# Side-chain swaps in a minibinder against an HNH endonuclease

Target, an HNH endonuclease: MGTPPRYGERRISKELYDELRDGTPTAKLREKVNEGIEDKIGTPDPALPGKYITDRLQADHIVSMKNIAKMENFDKSTKEQQLKVLNNEENFLGLSEAANKSKGSKSYSDWTIYKKEKIEVDPKFREEMIKKEKELEMKLQK

Starting binder: QRGSEDEAEIFEEEEREGRALLIRVPRRLASEELKDRFVAAIREFAERKGVDLKLTVGMNPEYGLNVLIVVASAEDREELRRIAERLIREAQ

Folding the sequences together gives this model.
Amino acid sequence: MGTPPRYGERRISKELYDELRDGTPTAKLREKVNEGIEDKIGTPDPALPGKYITDRLQADHIVSMKNIAKMENFDKSTKEQQLKVLNNEENFLGLSEAANKSKGSKSYSDWTIYKKEKIEVDPKFREEMIKKEKELEMKLQK
Amino acid sequence: QRGSEDEAEIFEEEEREGRALLIRVPRRLASEELKDRFVAAIREFAERKGVDLKLTVGMNPEYGLNVLIVVASAEDREELRRIAERLIREAQ
């Protein structure tokens, strides 16, 4: 097991953060998470028991952009390098619109419930994503 | 889990463009013929009623045939439900 990421306060300006937000996810990433979407329509939402996939998926950072911007040395990278980190394909998951809105910028460790309908996030899905989130945090900090 | 996988289900879902009717037909009843019948019946409905609707149809090896219809009118959704129920009965 590698070293956990060190998080600090976001050290980049709000202006730069907003510029980076406009650069992620790319159109290619949004397209990738929706490969085969027609065949997923009507199938169960993996995050929200009892709900179904009814529209295109939202491309969401597994390790949030907020947390990536707080990683040690992120502020020392060029904007080009920052965007490469933010657009790493491994760090994206397609979420239903409901799941995406419920999760927002929360980590999978913090996101436990879809409050609108009082649905607990599927525990097995959440466990898998917490593990993946930790692995990616170590990778992305490099 | 055998519940929804064994039987067809029809229900409403909230979705970005409004209320949708979701029809889930299990693998055992799903076929290209049934898919074509759903598409034809729903297109005929839309033309006959003069309504705008969004239709998405998918086949999935694990979950069967799935039909999503977004249409604003509750009355139209109810009629489409009855059409779907008929098509499912005829497929059994």

All structures and binding outcomes described here were computed, not measured.

## Round 1: E13T/N66Y

The double swap E13T/N66Y ranked far below the starting design, which was kept. Binder E13 had rested against target T54, and binder N66 against target G42. The variant could not be placed reliably on the target, so its contacts offered no explanation.

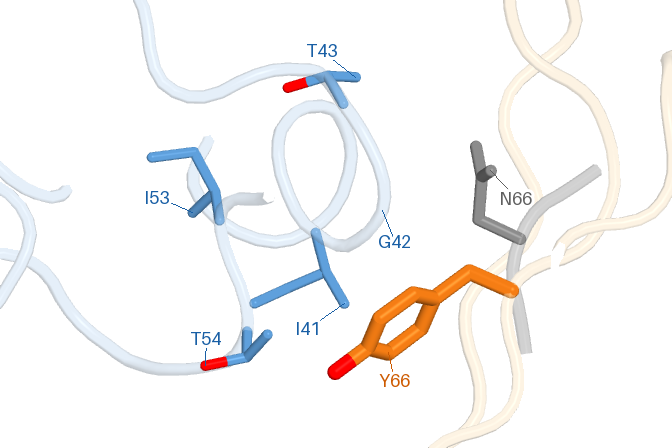
N66Y near target I41, G42 and T43, with the old side chain gray, the new one orange and target residues blue. These views use one predicted model apiece and draw its polar contacts as dashes; the discussion ignores those that don't recur across predictions.

## Round 2: E15S

E15S was strongly favored by the calculation and was carried forward. In a binder loop, E15 had held its negative charge near target D55, whereas the small, neutral serine only grazed target T54 and D55. The backbones of binder E14 and R16 gained hydrogen bonds to those two residues, although binder R24 lost one to target Y52. Relieving the repulsion probably let the loop settle against the target.

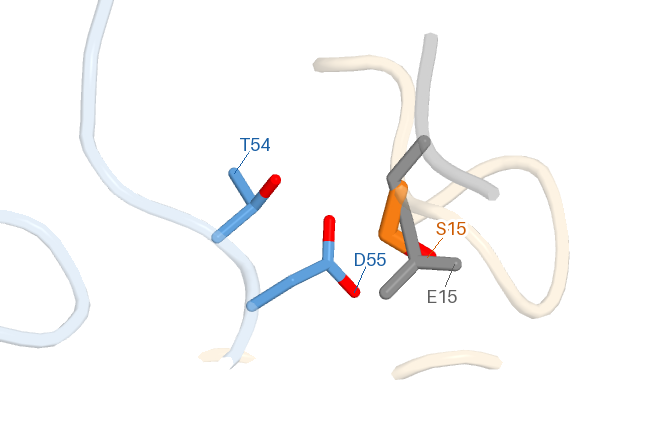
E15S beside target T54 and D55.

## Round 3: E13D/S15N

With E13D/S15N, predicted binding was sharply reduced, and both swaps were dropped. Binder position 13 traded packing on target T54 for a salt bridge to target K51, but also came near the like charge of target E117. Binder N15 made only glancing contacts. Both backbone hydrogen bonds gained in round 2 disappeared, as did one from binder M59 to target D39, losses that may have outweighed the salt bridge.

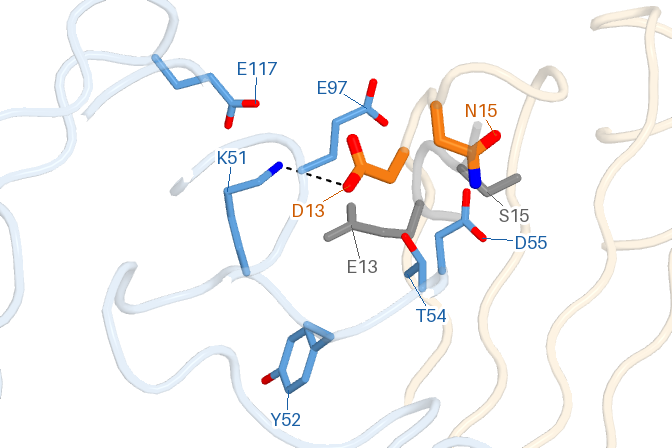
E13D/S15N with target K51, T54, D55 and E117.

## Round 4: E17D/T56K

E17D/T56K scored above the best design so far and replaced it. On the binder's third strand, K56 preserved threonine's contact with target I41 while adding a hydrogen bond to the target T54 backbone and a salt bridge to target D55. Binder D17 brought a negative charge near that same aspartate. The long, positive lysine therefore seemed the likelier source of the gain, though it was not tested alone.

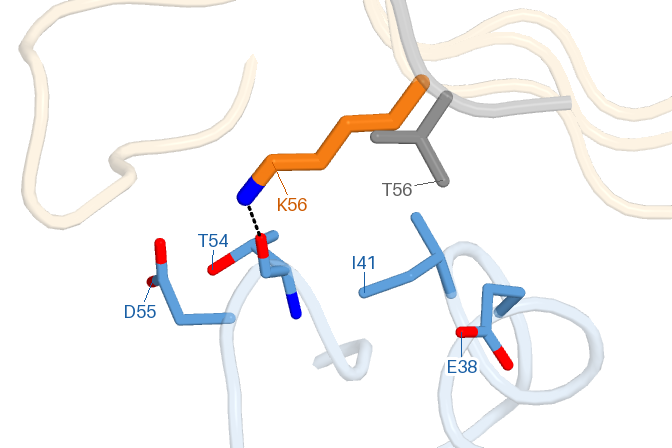
T56K with target I41, T54 and D55.

## Round 5: G58Y

Predicted affinity was much lower with G58Y, so glycine stayed. This third-strand binder position had only brushed target E38 and D39. Tyrosine pressed against target E38 and I41, but binder K56 and L68 both lost their packing on I41. The bulky ring apparently displaced more useful contacts than it supplied.

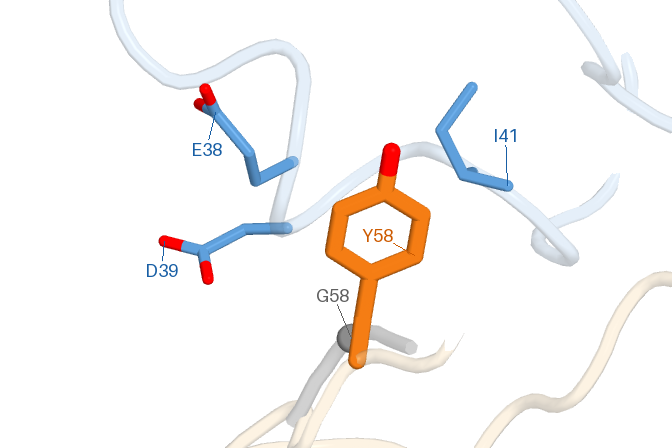
G58Y near target E38, D39 and I41.

## Round 6: E14D/L22H

The calculation strongly disfavored E14D/L22H, and the pair was discarded. On the binder's second strand, L22 had covered target G42 and Y52, whereas histidine lay against target T54. Hydrogen bonds from the binder's position 14 backbone to target T54, and from binder E13 to the target Y52 backbone, were also lost. Either swap could have contributed.

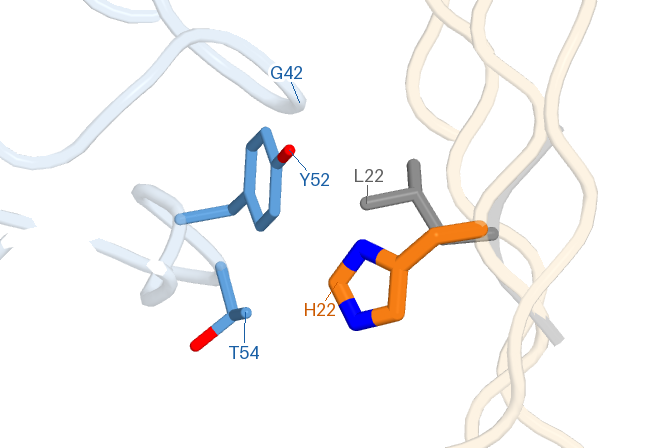
L22H with target G42, Y52 and T54.

## Round 7: R24M/L68H

R24M/L68H scored far below the best design so far and was set aside. Binder R24 had hydrogen-bonded to the target G42 backbone and leaned on target Y52, while binder L68 had contacted target I41 and T54. No dependable complex emerged for the variant. Methionine lacks arginine's hydrogen-bond donors and histidine is more polar than leucine, so both were plausible causes.

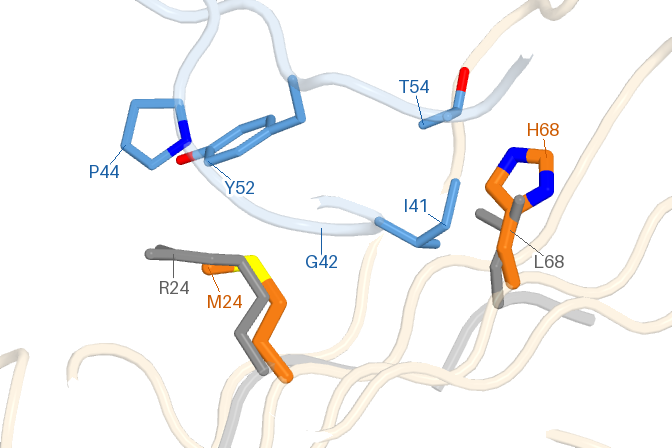
R24M/L68H with target I41, G42, Y52 and T54.

## Round 8: F11L/Y63H

Predicted binding was essentially unchanged by F11L/Y63H, which was not adopted. Binder L11 lay against target Y52 as phenylalanine had, and binder H63 retained tyrosine's contacts with target T43 and P44. The preserved packing probably explained the tolerance, even though binder E13 lost its hydrogen bond to the target Y52 backbone.

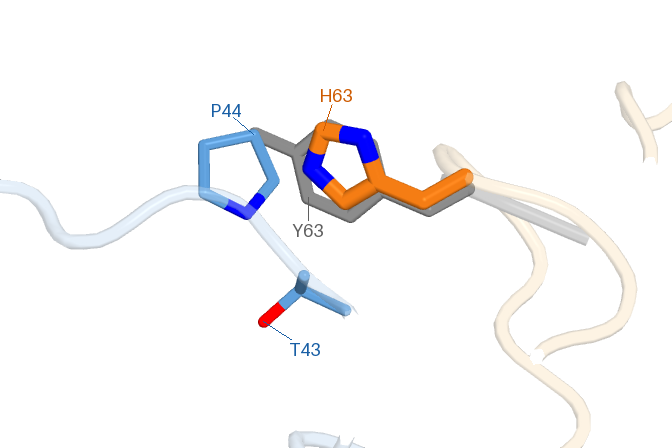
Y63H beside target T43 and P44.

## Round 9: K56H/Y63R

K56H/Y63R ranked much lower, leaving the best design so far in place. Binder H56 touched target E38 and I41 but, being shorter and mostly neutral, made neither of lysine's polar links to target T54 and D55. Binder R63 gave up the ring's packing on target T43 and P44, and binder N60 lost its hydrogen bond to the target D39 backbone. Losses at both sites may have mattered.

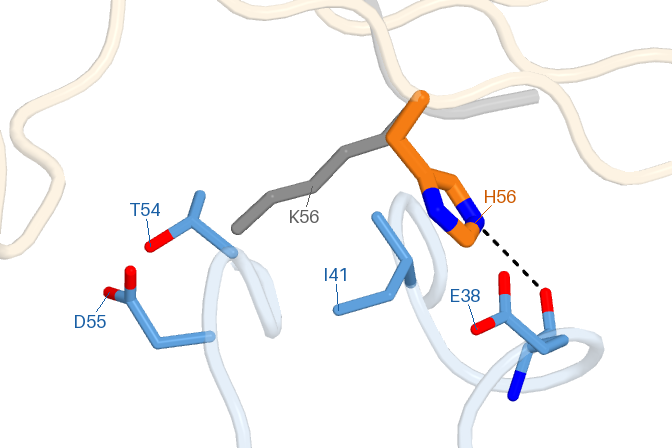
K56H with target E38, I41, T54 and D55.

## Round 10: L68E

L68E greatly reduced predicted binding and was rejected. On the binder's fourth strand, leucine had met target I41 and T54, and with glutamate no trustworthy binding arrangement was found. This single swap suggested that the site needed a nonpolar side chain, since burying a charge against isoleucine is costly.

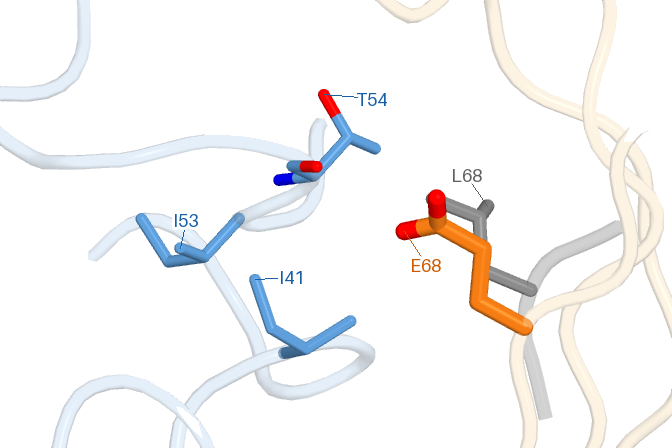
L68E near target I41, I53 and T54.

## Round 11: F11Y/L68F

F11Y/L68F was heavily disfavored by the calculation and went no further. Binder F11 had contacted target Y52, and binder L68 target I41 and T54, but the variant's placement was uncertain. Phenylalanine may have been too bulky at position 68, although the hydroxyl added at position 11 could also have been responsible.

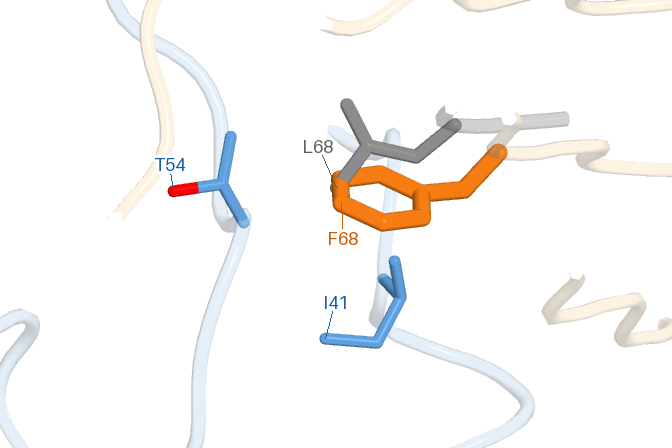
L68F beside target I41 and T54.

## Round 12: L22Q

With L22Q, the design ranked far lower, and leucine was retained. Binder Q22 still lay against target G42 and Y52 and even hydrogen-bonded to the G42 backbone. However, binder R24 lost its own bond to that backbone, and binder E13 and E14 lost theirs to target Y52 and T54, respectively. The polar amide seemed to compete with R24 and unsettle its surroundings.

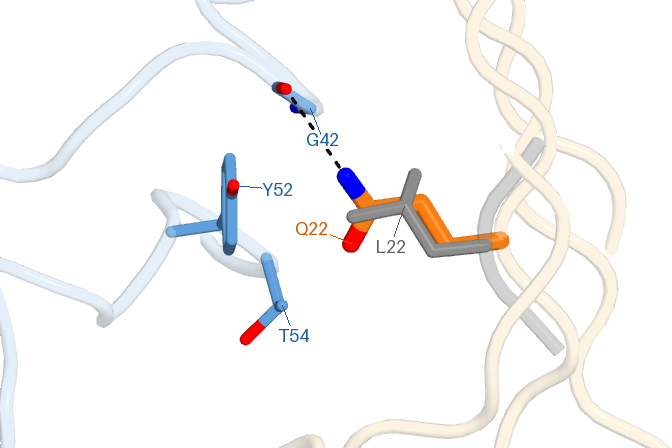
L22Q with target G42, Y52 and T54.

## Round 13: E13V/N60D

Predicted binding was improved by E13V/N60D, and both swaps were carried forward. Binder D60 stayed against target T43 and exchanged a hydrogen bond to the target D39 backbone for a salt bridge with target K40. The binder M59 backbone also regained its bond to D39.

Binder V13 only skimmed target T54, giving up glutamate's salt bridge to target K51 and hydrogen bond to target Y52, while binder E14 lost its backbone bond to T54. The gains around position 60 may have outweighed these losses, but neither swap was isolated.

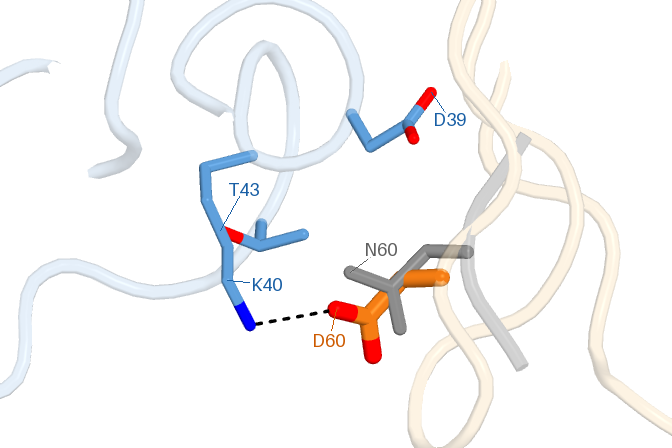
N60D with target D39, K40 and T43.

## Round 14: M59P

M59P scored far below the best design so far and was not kept. Proline has no backbone amide hydrogen, which probably explained why the bond from binder position 59 to target D39 vanished. Neighboring binder D60 lost its salt bridge to target K40 and sat near the negative D39, and both it and binder Y63 lost their packing on target T43.

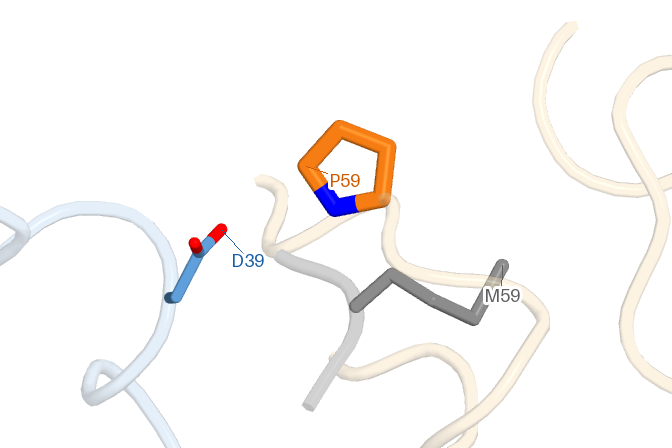
M59P beside target D39.

## Round 15: V57S/L68S

For V57S/L68S, predicted affinity was much lower, so neither swap was retained. Binder position 57 made scant contact with target E38 before and after. Binder S68 hardly reached target I41 and no longer met target T54, while binder K56 lost its polar links to target T54 and D55. The contacts pointed to position 68, in line with round 10, without excluding an effect of V57S.

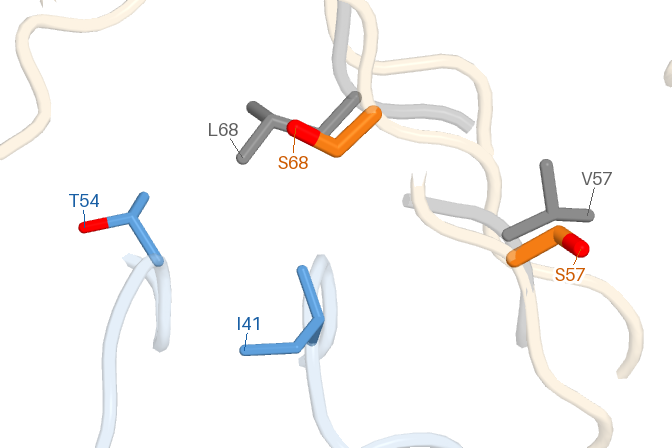
V57S/L68S with target I41 and T54.

## Round 16: S15L/R24Y

The pair S15L/R24Y ranked far lower and was dropped. By this stage binder S15 sat against target T54, and binder R24 against target P44 and Y52. The variant gave no reliable complex, so crowding by either new side chain remained only a guess.

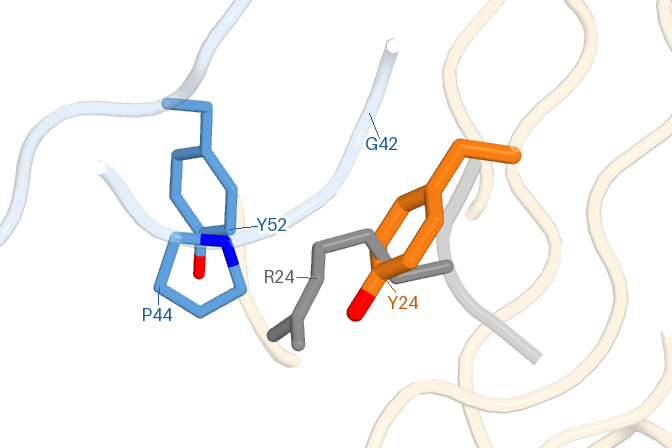
R24Y near target G42, P44 and Y52.

## Round 17: F11E/K56M

F11E/K56M sharply reduced predicted binding, and the best design so far stood. Binder E11 kept little of phenylalanine's contact with target Y52. Binder M56 still met target I41 but lacked the charged amine that had engaged target T54 and D55. A regained hydrogen bond from binder R24 to target Y52 apparently could not compensate.

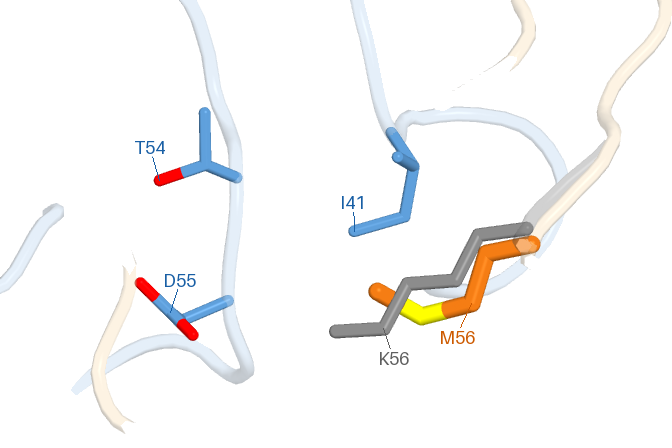
K56M with target I41, T54 and D55.

## Round 18: V70N

V70N left predicted binding about the same and was not adopted. Neither valine nor asparagine at this fourth-strand binder position made lasting contact with the target, which probably explained the indifference.

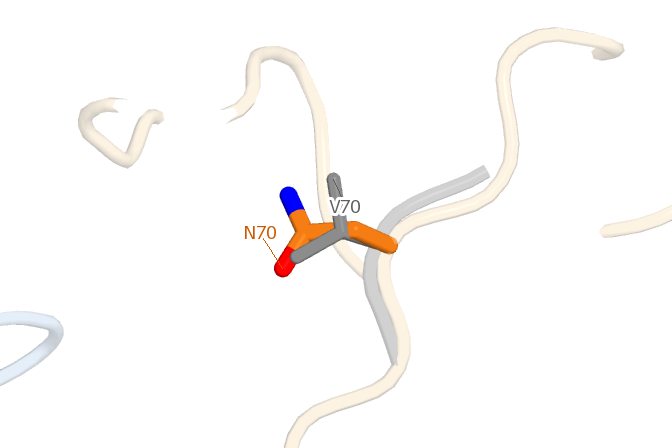
V70N, with no target residue near enough to be drawn.

## The best design and what the target wants

The overall best design carried E13V/E15S/E17D/T56K/N60D and ranked far above the start.

Its sequence: QRGSEDEAEIFEVESRDGRALLIRVPRRLASEELKDRFVAAIREFAERKGVDLKLKVGMDPEYGLNVLIVVASAEDREELRRIAERLIREAQ

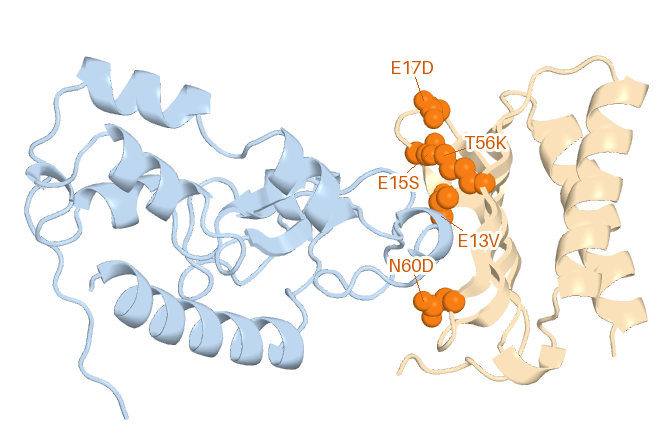
The whole final complex, with the target pale blue, the binder pale orange and side chains that differ from the start as orange spheres.

The predictions favored nonpolar packing on the target's loops, with binder L68 against target I41 and T54, and binder L22 against target G42 and Y52. Around these leucines, binder F11 and R24 lay on target Y52, binder Y63 on target T43 and P44, and binder N66 on target G42. Leucine at binder position 11 and histidine at 63 were tolerated together.

The calculation also favored a small, neutral serine at binder position 15, near target D55. Complementary charges appeared useful, with binder K56 facing target D55 and binder D60 facing target K40, although each arrived with a second swap.

The predictions argued against charge at binder position 68, a polar amide at 22, a bulky ring at 58 and proline at 59, where the backbone itself bonded to the target. A new contact was no guarantee of higher predicted affinity when neighboring residues lost theirs.